# Mutating a minibinder against an Erysipelotrichales post-transcriptional regulator

The starting design is an 88-residue minibinder that lays two helices and its N-terminal loop against a helical surface of the target, a post-transcriptional regulator from Erysipelotrichales.

Target sequence: MYSINRLPKDIHFLIHSKAFEFGNEGIQKIDAQDIKDYLYNVTWKNKSELEYCDIIDDIMSLSFSVVFDYLKTKVIIEAKNKNISDFNDLIFK

Starting binder sequence: MEELSPEEVAEGFKKIIQYGGNRAKNFERYARQFIEYVRAQGNNGDALVAMRIALESMIDEIKKKAGEDEESKEKIKELEAVIKEIDQ

Modelled complex:
């Protein structure tokens, strides 16, 4: 069992190798930080400990399109939150 | 990202082989992607040698333990295929 908050150096290396794989697809850059964001916020959201084999499978089975769709959705949500903040400023002025 | 020594890279590679072989039927694909990434790094020769040595050690361990049953023979063939990928 490994805590997802204390992943070993070889797992961080594996995440970077996955980012390299996505870069070979050549359409849009997904870097290691983007993959970490997906893993922690989606795949491992309600988890604290995992078997090492499950960690490897979760990283290596990622598809480019699934991570890309997540990042697009995240950008859209952030833009909406910014617009809500701007709207509140307009109302109270 | 932290820089890994050749030995640390080979240890991570060995773990992919060990855990992929036990649960995932995709360990050859995972191993191939890992090799490709290491080849893309600068100064990769020592890491590739360490990875090959780790595979050879795994084969020797299987031969010492068992190593004449069909499962062991199959694992050795898979490891030899991965060595061939490294030697490309």
């Amino acid at each position: 069992m490994y805590s997802i908050n204390r992943l070993p150096k070889d797992i961080h290396f594996l995440i970077h190798s996955k980012a390299f794989e996505f870069g070979n697809e050549g359409i849009q850059k997904i870097d290691a930080q983007d993959i970490k964001d997906y893993l922690y916020n989606v795949t491992w959201k309600n988890k604290s400990e995992l078997e090492y084999c499950d960690i490897i499978d979760d990283i290596m089975s990622l598809s480019f399109s699934v991570v890309f769709d997540y990042l697009k959705t995240k950008v859209i949500i952030e833009a909406k939150n910014k617009n809500i903040s701007d709207f509140n400023d307009l109302i109270f002025k | 990202m932290e820089e890994l020594s050749p030995e640390e890279v080979a240890e991570g590679f060995k773990k992919i082989i060990q855990y992929g072989g036990n649960r995932a039927k995709n360990f050859e694909r995972y191993a191939r992607q890992f090799i490709e990434y290491v080849r893309a790094q600068g100064n990769n020769g020592d890491a590739l040698v360490a990875m090959r040595i780790a595979l050879e050690s795994m084969i020797d361990e299987i031969k010492k333990k068992a190593g004449e049953d069909e499962e062991s023979k199959e694992k050795i063939k898979e490891l030899e295929a991965v060595i061939k990928e490294i030697d490309q």

Binder residues M1, L4, V9, F34, Y37 and V38 gather around the target's F13. Along the binder's first helix, E8, K15 and R23 form salt bridges with target K9, D10 and D54, respectively, while Y19 lies against target Y52 and C53. The second helix also reaches target F20, E21, I56 and M60.

All structures and outcomes here are computed rather than measured, with each mutation's effect inferred from a predicted interface. Each step is compared with the incumbent, the best design so far.

## Step 1: L4A

L4A is evaluated for its effect on binding, and the prediction is unfavorable. In the binder's N-terminal loop, L4 rests against target K9 and F13. With alanine there, the binder can no longer be placed reliably on the target. A lone methyl group probably cannot cover the surface that leucine does.

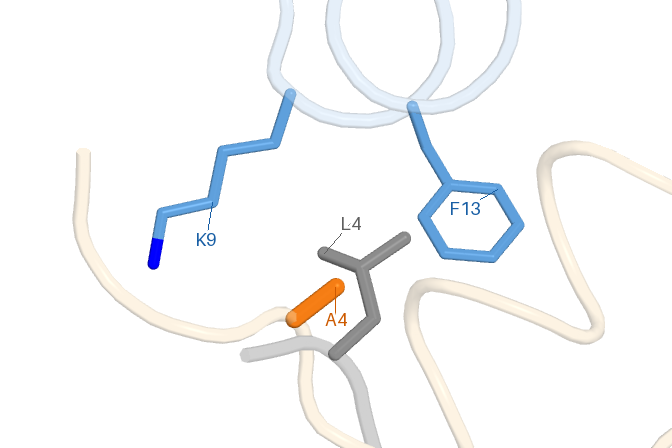
L4A is shown with the old side chain in gray, the new one in orange, and target K9 and F13 in blue. Dashes in these pictures mark polar contacts in a single prediction; some don't hold up in repeat predictions, and the text doesn't count them.

## Step 2: L4E

If L4E is introduced, binding is expected to weaken. Glutamate might seem a natural partner for target K9, but no dependable bound arrangement emerges. The likely cost is trading leucine's nonpolar contact with target F13 for a charge that prefers water.

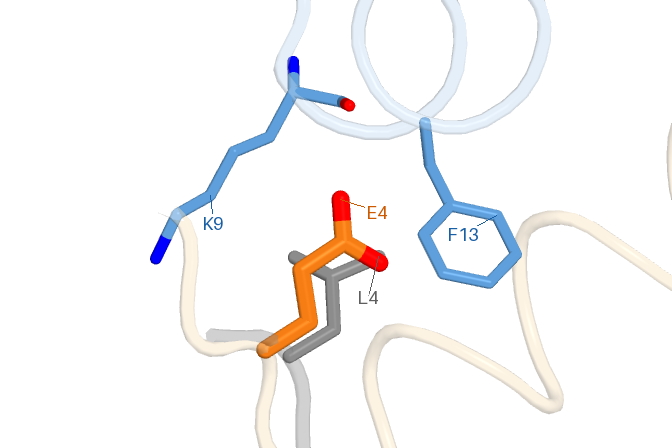
L4E is shown beside target K9 and F13.

## Step 3: E36M

With E36M in place, predicted binding stays level. Either side chain at this second-helix position only grazes target F20 and N24. Elsewhere, target D57 gains a hydrogen bond from the backbone of binder G21 and a salt bridge with binder R23, but these bring no clear benefit.

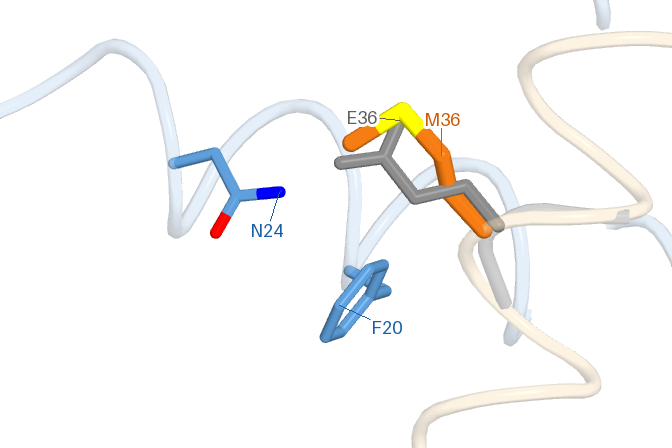
E36M appears with target F20 and N24.

## Step 4: Y19M

The Y19M variant comes down to this: it is predicted to bind about the same. On the first helix, methionine takes over tyrosine's contacts with target Y52 and C53. This suggests that a flexible nonpolar chain can serve here as well as an aromatic ring.

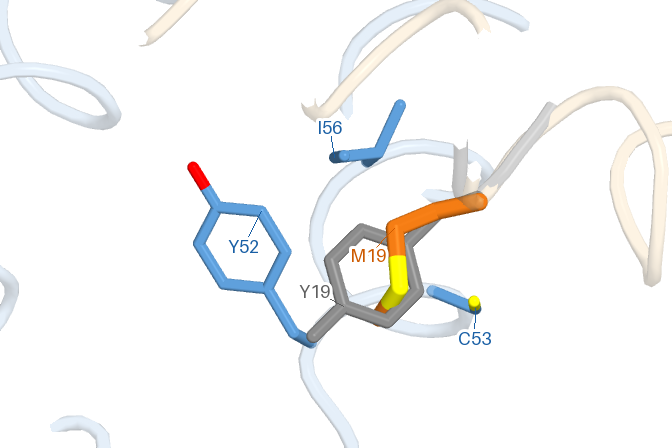
Y19M is drawn with target Y52, C53 and I56.

## Step 5: R23H

For R23H, the computed call on binding is neutral. Arginine, on the first helix, touches target C53 and forms a salt bridge with D54. Histidine instead sits against target D57 and hydrogen-bonds to it. One polar interaction may be compensating for another.

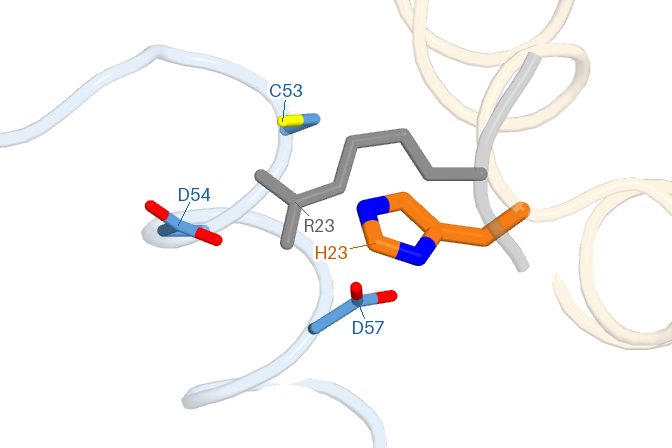
R23H is shown near target C53, D54 and D57.

## Step 6: Y37S

Introducing Y37S is predicted to weaken binding. From the second helix, tyrosine spreads across target F13, H16, S17 and F20. The serine variant yields no trustworthy placement, so its contacts cannot be read. Serine keeps a hydroxyl but lacks the ring, which points to broad aromatic packing as the important loss.

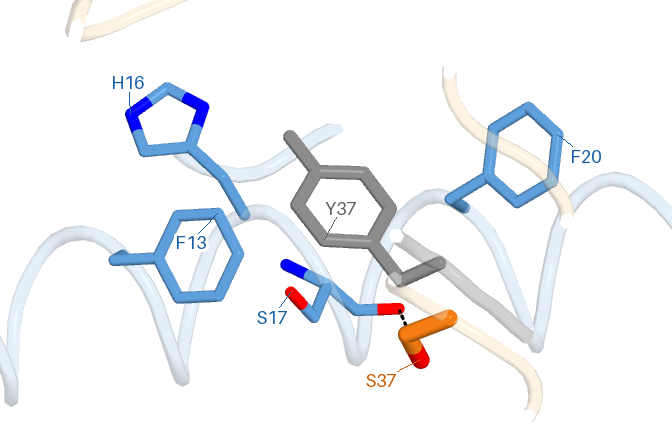
Y37S appears among target F13, H16, S17 and F20.

## Step 7: E2D

With E2D in the loop, modelled binding holds steady. Glutamate leans on target K9, whereas aspartate, with the same charge and one less methylene, hardly reaches it. That contact seems to matter little, and the starting design remains the incumbent.

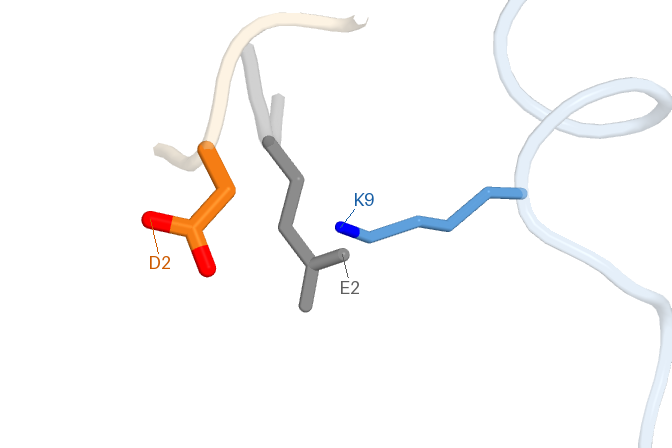
E2D is shown next to target K9.

## Step 8: F34V

Here is how F34V fares: it is predicted to bind better, and it becomes the incumbent. On the second helix, valine touches target F13 just as phenylalanine does. Meanwhile, binder V38 loses contact with that ring, and binder E8 loses its salt bridge to target K9.

These contacts do not explain the gain. A smaller side chain might let the binder settle more comfortably around target F13, but that is conjecture.

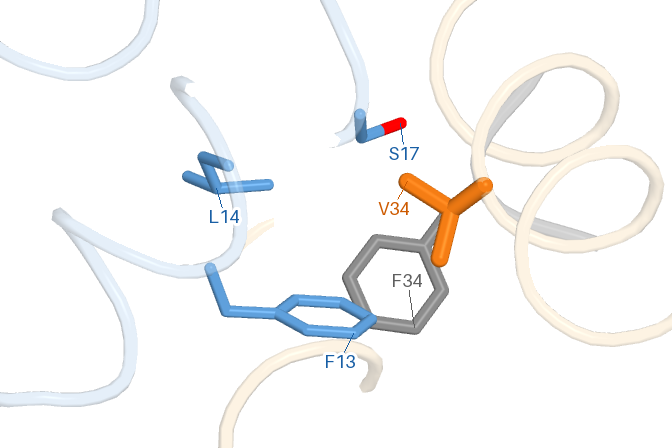
F34V is drawn with target F13, L14 and S17.

## Step 9: I16V

I16V is assessed on the F34V background, and the predicted effect is neutral. Both branched side chains reach target L14 from the first helix, so the extra carbon appears dispensable. Binder Y30 loses its contact with target I56 at no evident cost. The incumbent keeps I16.

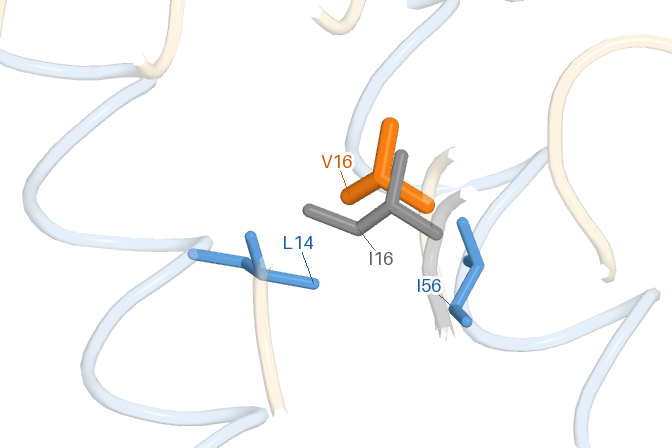
I16V is shown with target L14 and I56.

## Step 10: A40Q

If A40Q is added, binding is expected to weaken. Both residues meet target F20 from the second helix. Elsewhere, binder M1 gains contact with target F13, while binder R23 loses contact with target C53. The cause is not obvious from these changes, though a long polar side chain may suit the F20 ring less well than a compact methyl group.

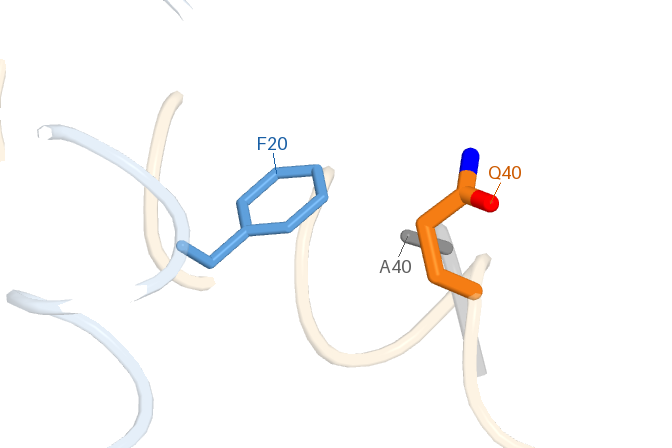
A40Q appears beside target F20.

## Step 11: G12L

With G12L in place, predicted binding rises, making G12L+F34V the incumbent. Glycine, in the first helix, scarcely meets target D10, whereas leucine presses against both D10 and F13. It plausibly fills unused space beside the ring, and leucine also favors a helix more than glycine does.

The surroundings shift too. Binder E2 and L4 gain contacts with target H12 and D10, respectively, and binder E8 recovers its salt bridge to target K9. Binder K15 loses its bridge to target D10, while binder Y30 and V34 lose contact with target I56 and F13, respectively.

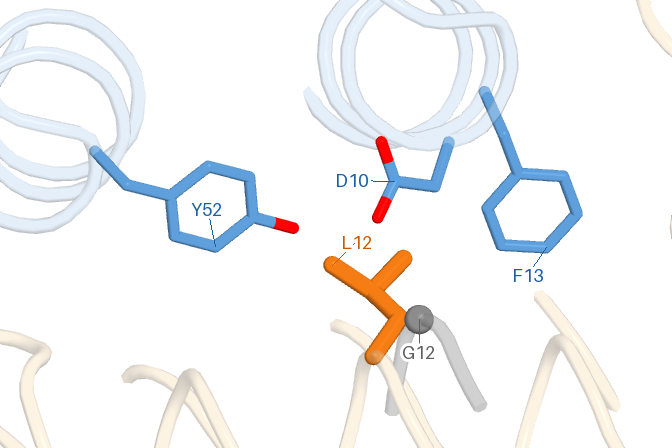
G12L is drawn with target D10, F13 and Y52.

## Step 12: Q33I

The upshot for Q33I is better predicted binding, and G12L+Q33I+F34V becomes the incumbent. On the second helix, isoleucine keeps glutamine's contacts with target E21 and M60 and adds S17. Binder R23 also gains a salt bridge to target D57. A compact nonpolar side chain probably fits beside the target's methionine better than a flexible amide does.

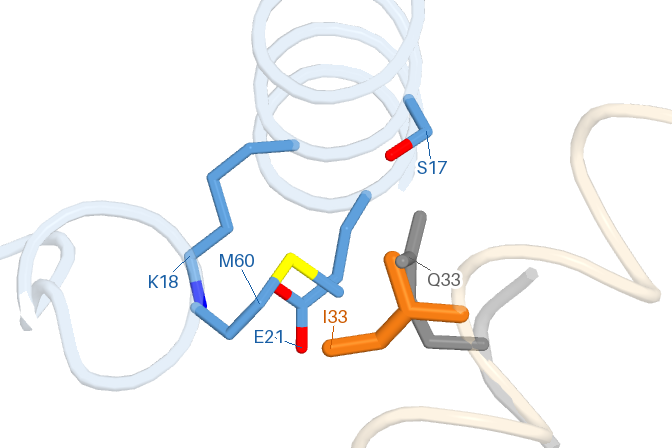
Q33I is shown among target S17, K18, E21 and M60.

## Step 13: I33Y

I33Y is evaluated next, and the prediction is strongly unfavorable. Tyrosine holds on to target E21 but loses S17 and M60. Binder R29 no longer sits near the similarly charged target K18, yet any relief fails to rescue the design. Since glutamine and isoleucine both reach M60, the long, rigid ring seems a poor shape for this site.

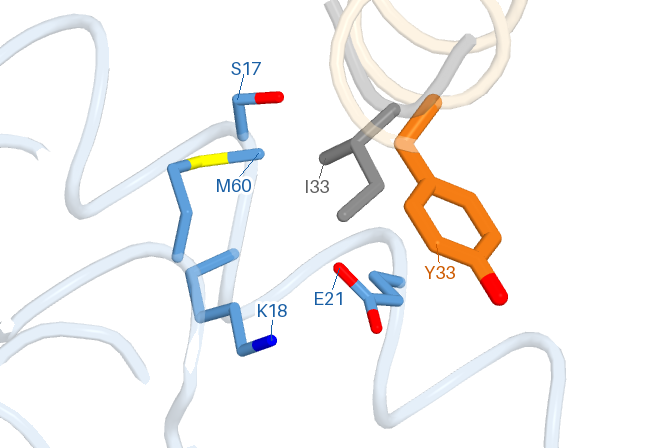
I33Y appears with target S17, K18, E21 and M60.

## Step 14: L4F

Putting L4F into the incumbent is predicted to weaken binding. Phenylalanine touches target K9, D10 and F13, as leucine does, and binder Y30 gains contact with target D57, so the contacts leave the decline unexplained. Taken with the alanine and glutamate results, it suggests that this loop position depends on leucine's size and shape as well as its nonpolar character.

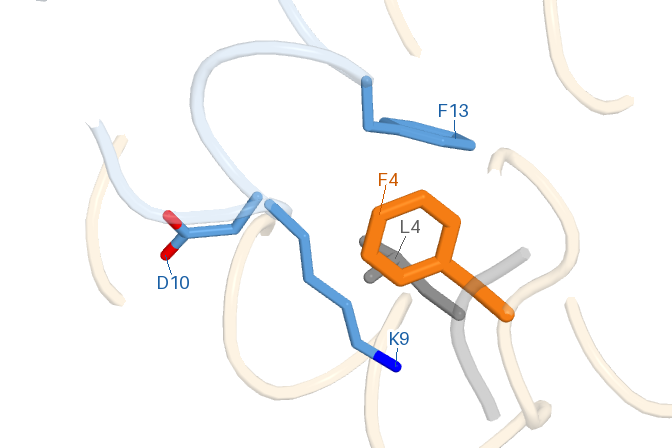
L4F is drawn beside target K9, D10 and F13.

## Step 15: E11S

With E11S, computed binding is essentially unchanged. Neither glutamate nor serine makes a lasting contact with the target from this first-helix position. Consecutive helical residues point about 100 degrees apart, which is probably why position 11 can sit idle while binder L12 engages the target.

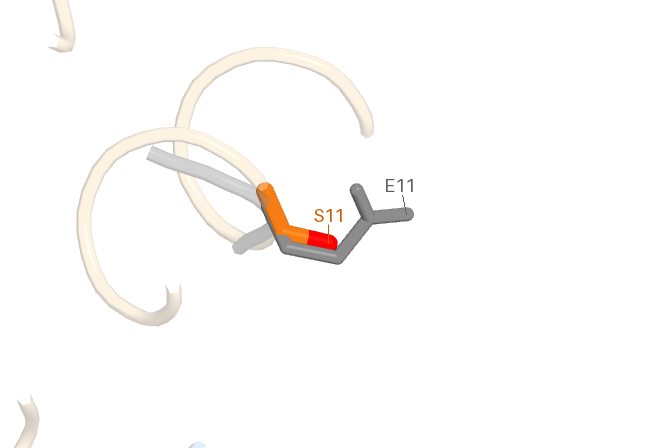
E11S is shown with no target residue close enough to draw.

## Step 16: E36A

As for the E36A variant, it is expected to bind about the same. Alanine, like glutamate, only brushes target F20, and binder R23 stops packing against target D57 without apparent penalty. Together with E36M, this marks position 36 as a seemingly tolerant edge of the interface. The incumbent is unchanged.

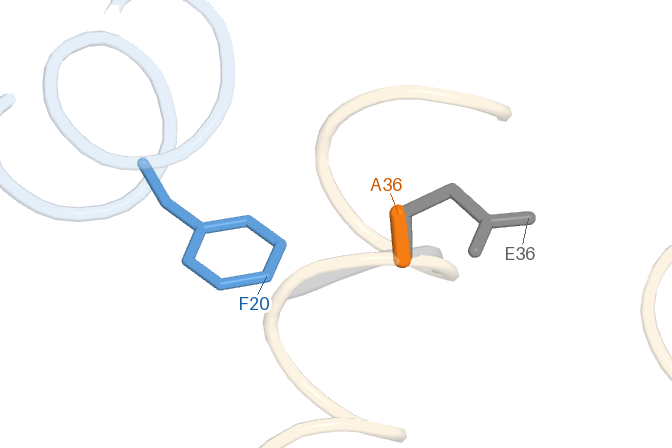
E36A appears near target F20.

## Step 17: L12N

For L12N, the predicted verdict on binding is unfavorable, so leucine stays. Asparagine still touches target D10 and F13. Binder L4 loses contact with target D10, while binder V34 regains target F13 and the backbone of binder G21 hydrogen-bonds to target D57. Leucine's advantage over both glycine and asparagine may come from nonpolar bulk, a stronger helical preference, or both.

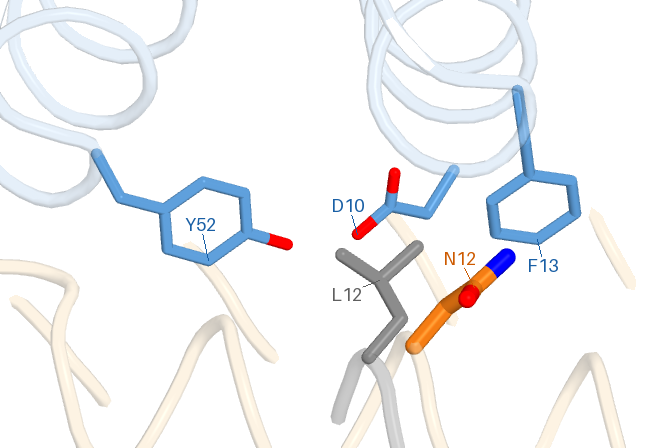
L12N is shown with target D10, F13 and Y52.

## G12L+Q33I+F34V

The best design overall carries G12L+Q33I+F34V. It is predicted to bind far better than the start, and its interface is modelled with confidence.

Final binder sequence: MEELSPEEVAELFKKIIQYGGNRAKNFERYARIVIEYVRAQGNNGDALVAMRIALESMIDEIKKKAGEDEESKEKIKELEAVIKEIDQ

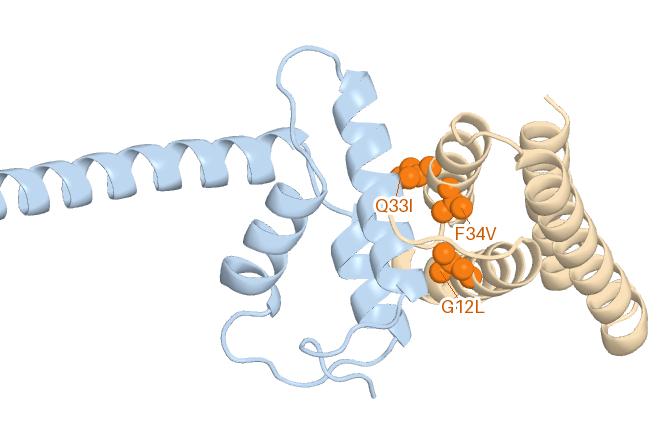
The whole final complex shows the target in pale blue and the binder in pale orange, with side chains that differ from the start as orange spheres.

## What this target wants from a binder

The predictions favor well-fitted nonpolar packing around target F13, supplied by leucine at binder positions 4 and 12 and tyrosine at 37. They also favor a compact, branched isoleucine at 33, against target S17, E21 and M60, and a small alanine at 40, against target F20. Valine is preferred to phenylalanine at 34, although it no longer packs against the target in the final model.

Around this core, binder E8, K15 and R23 pair with opposite charges on the target, and binder Y30 lies against target I56 and M60 while hydrogen-bonding to D57. Of these, only R23 is mutated, and histidine does about as well. Binder positions 2, 11, 16, 19 and 36 also tolerate the replacements tried, without clear gain.

The predictions argue against shrinking binder L4 or Y37, placing glutamate at 4 or a polar amide at 12 or 40, and introducing an aromatic ring at 4 or especially 33. On this surface, they favor side chains that match the available space over those that simply add bulk.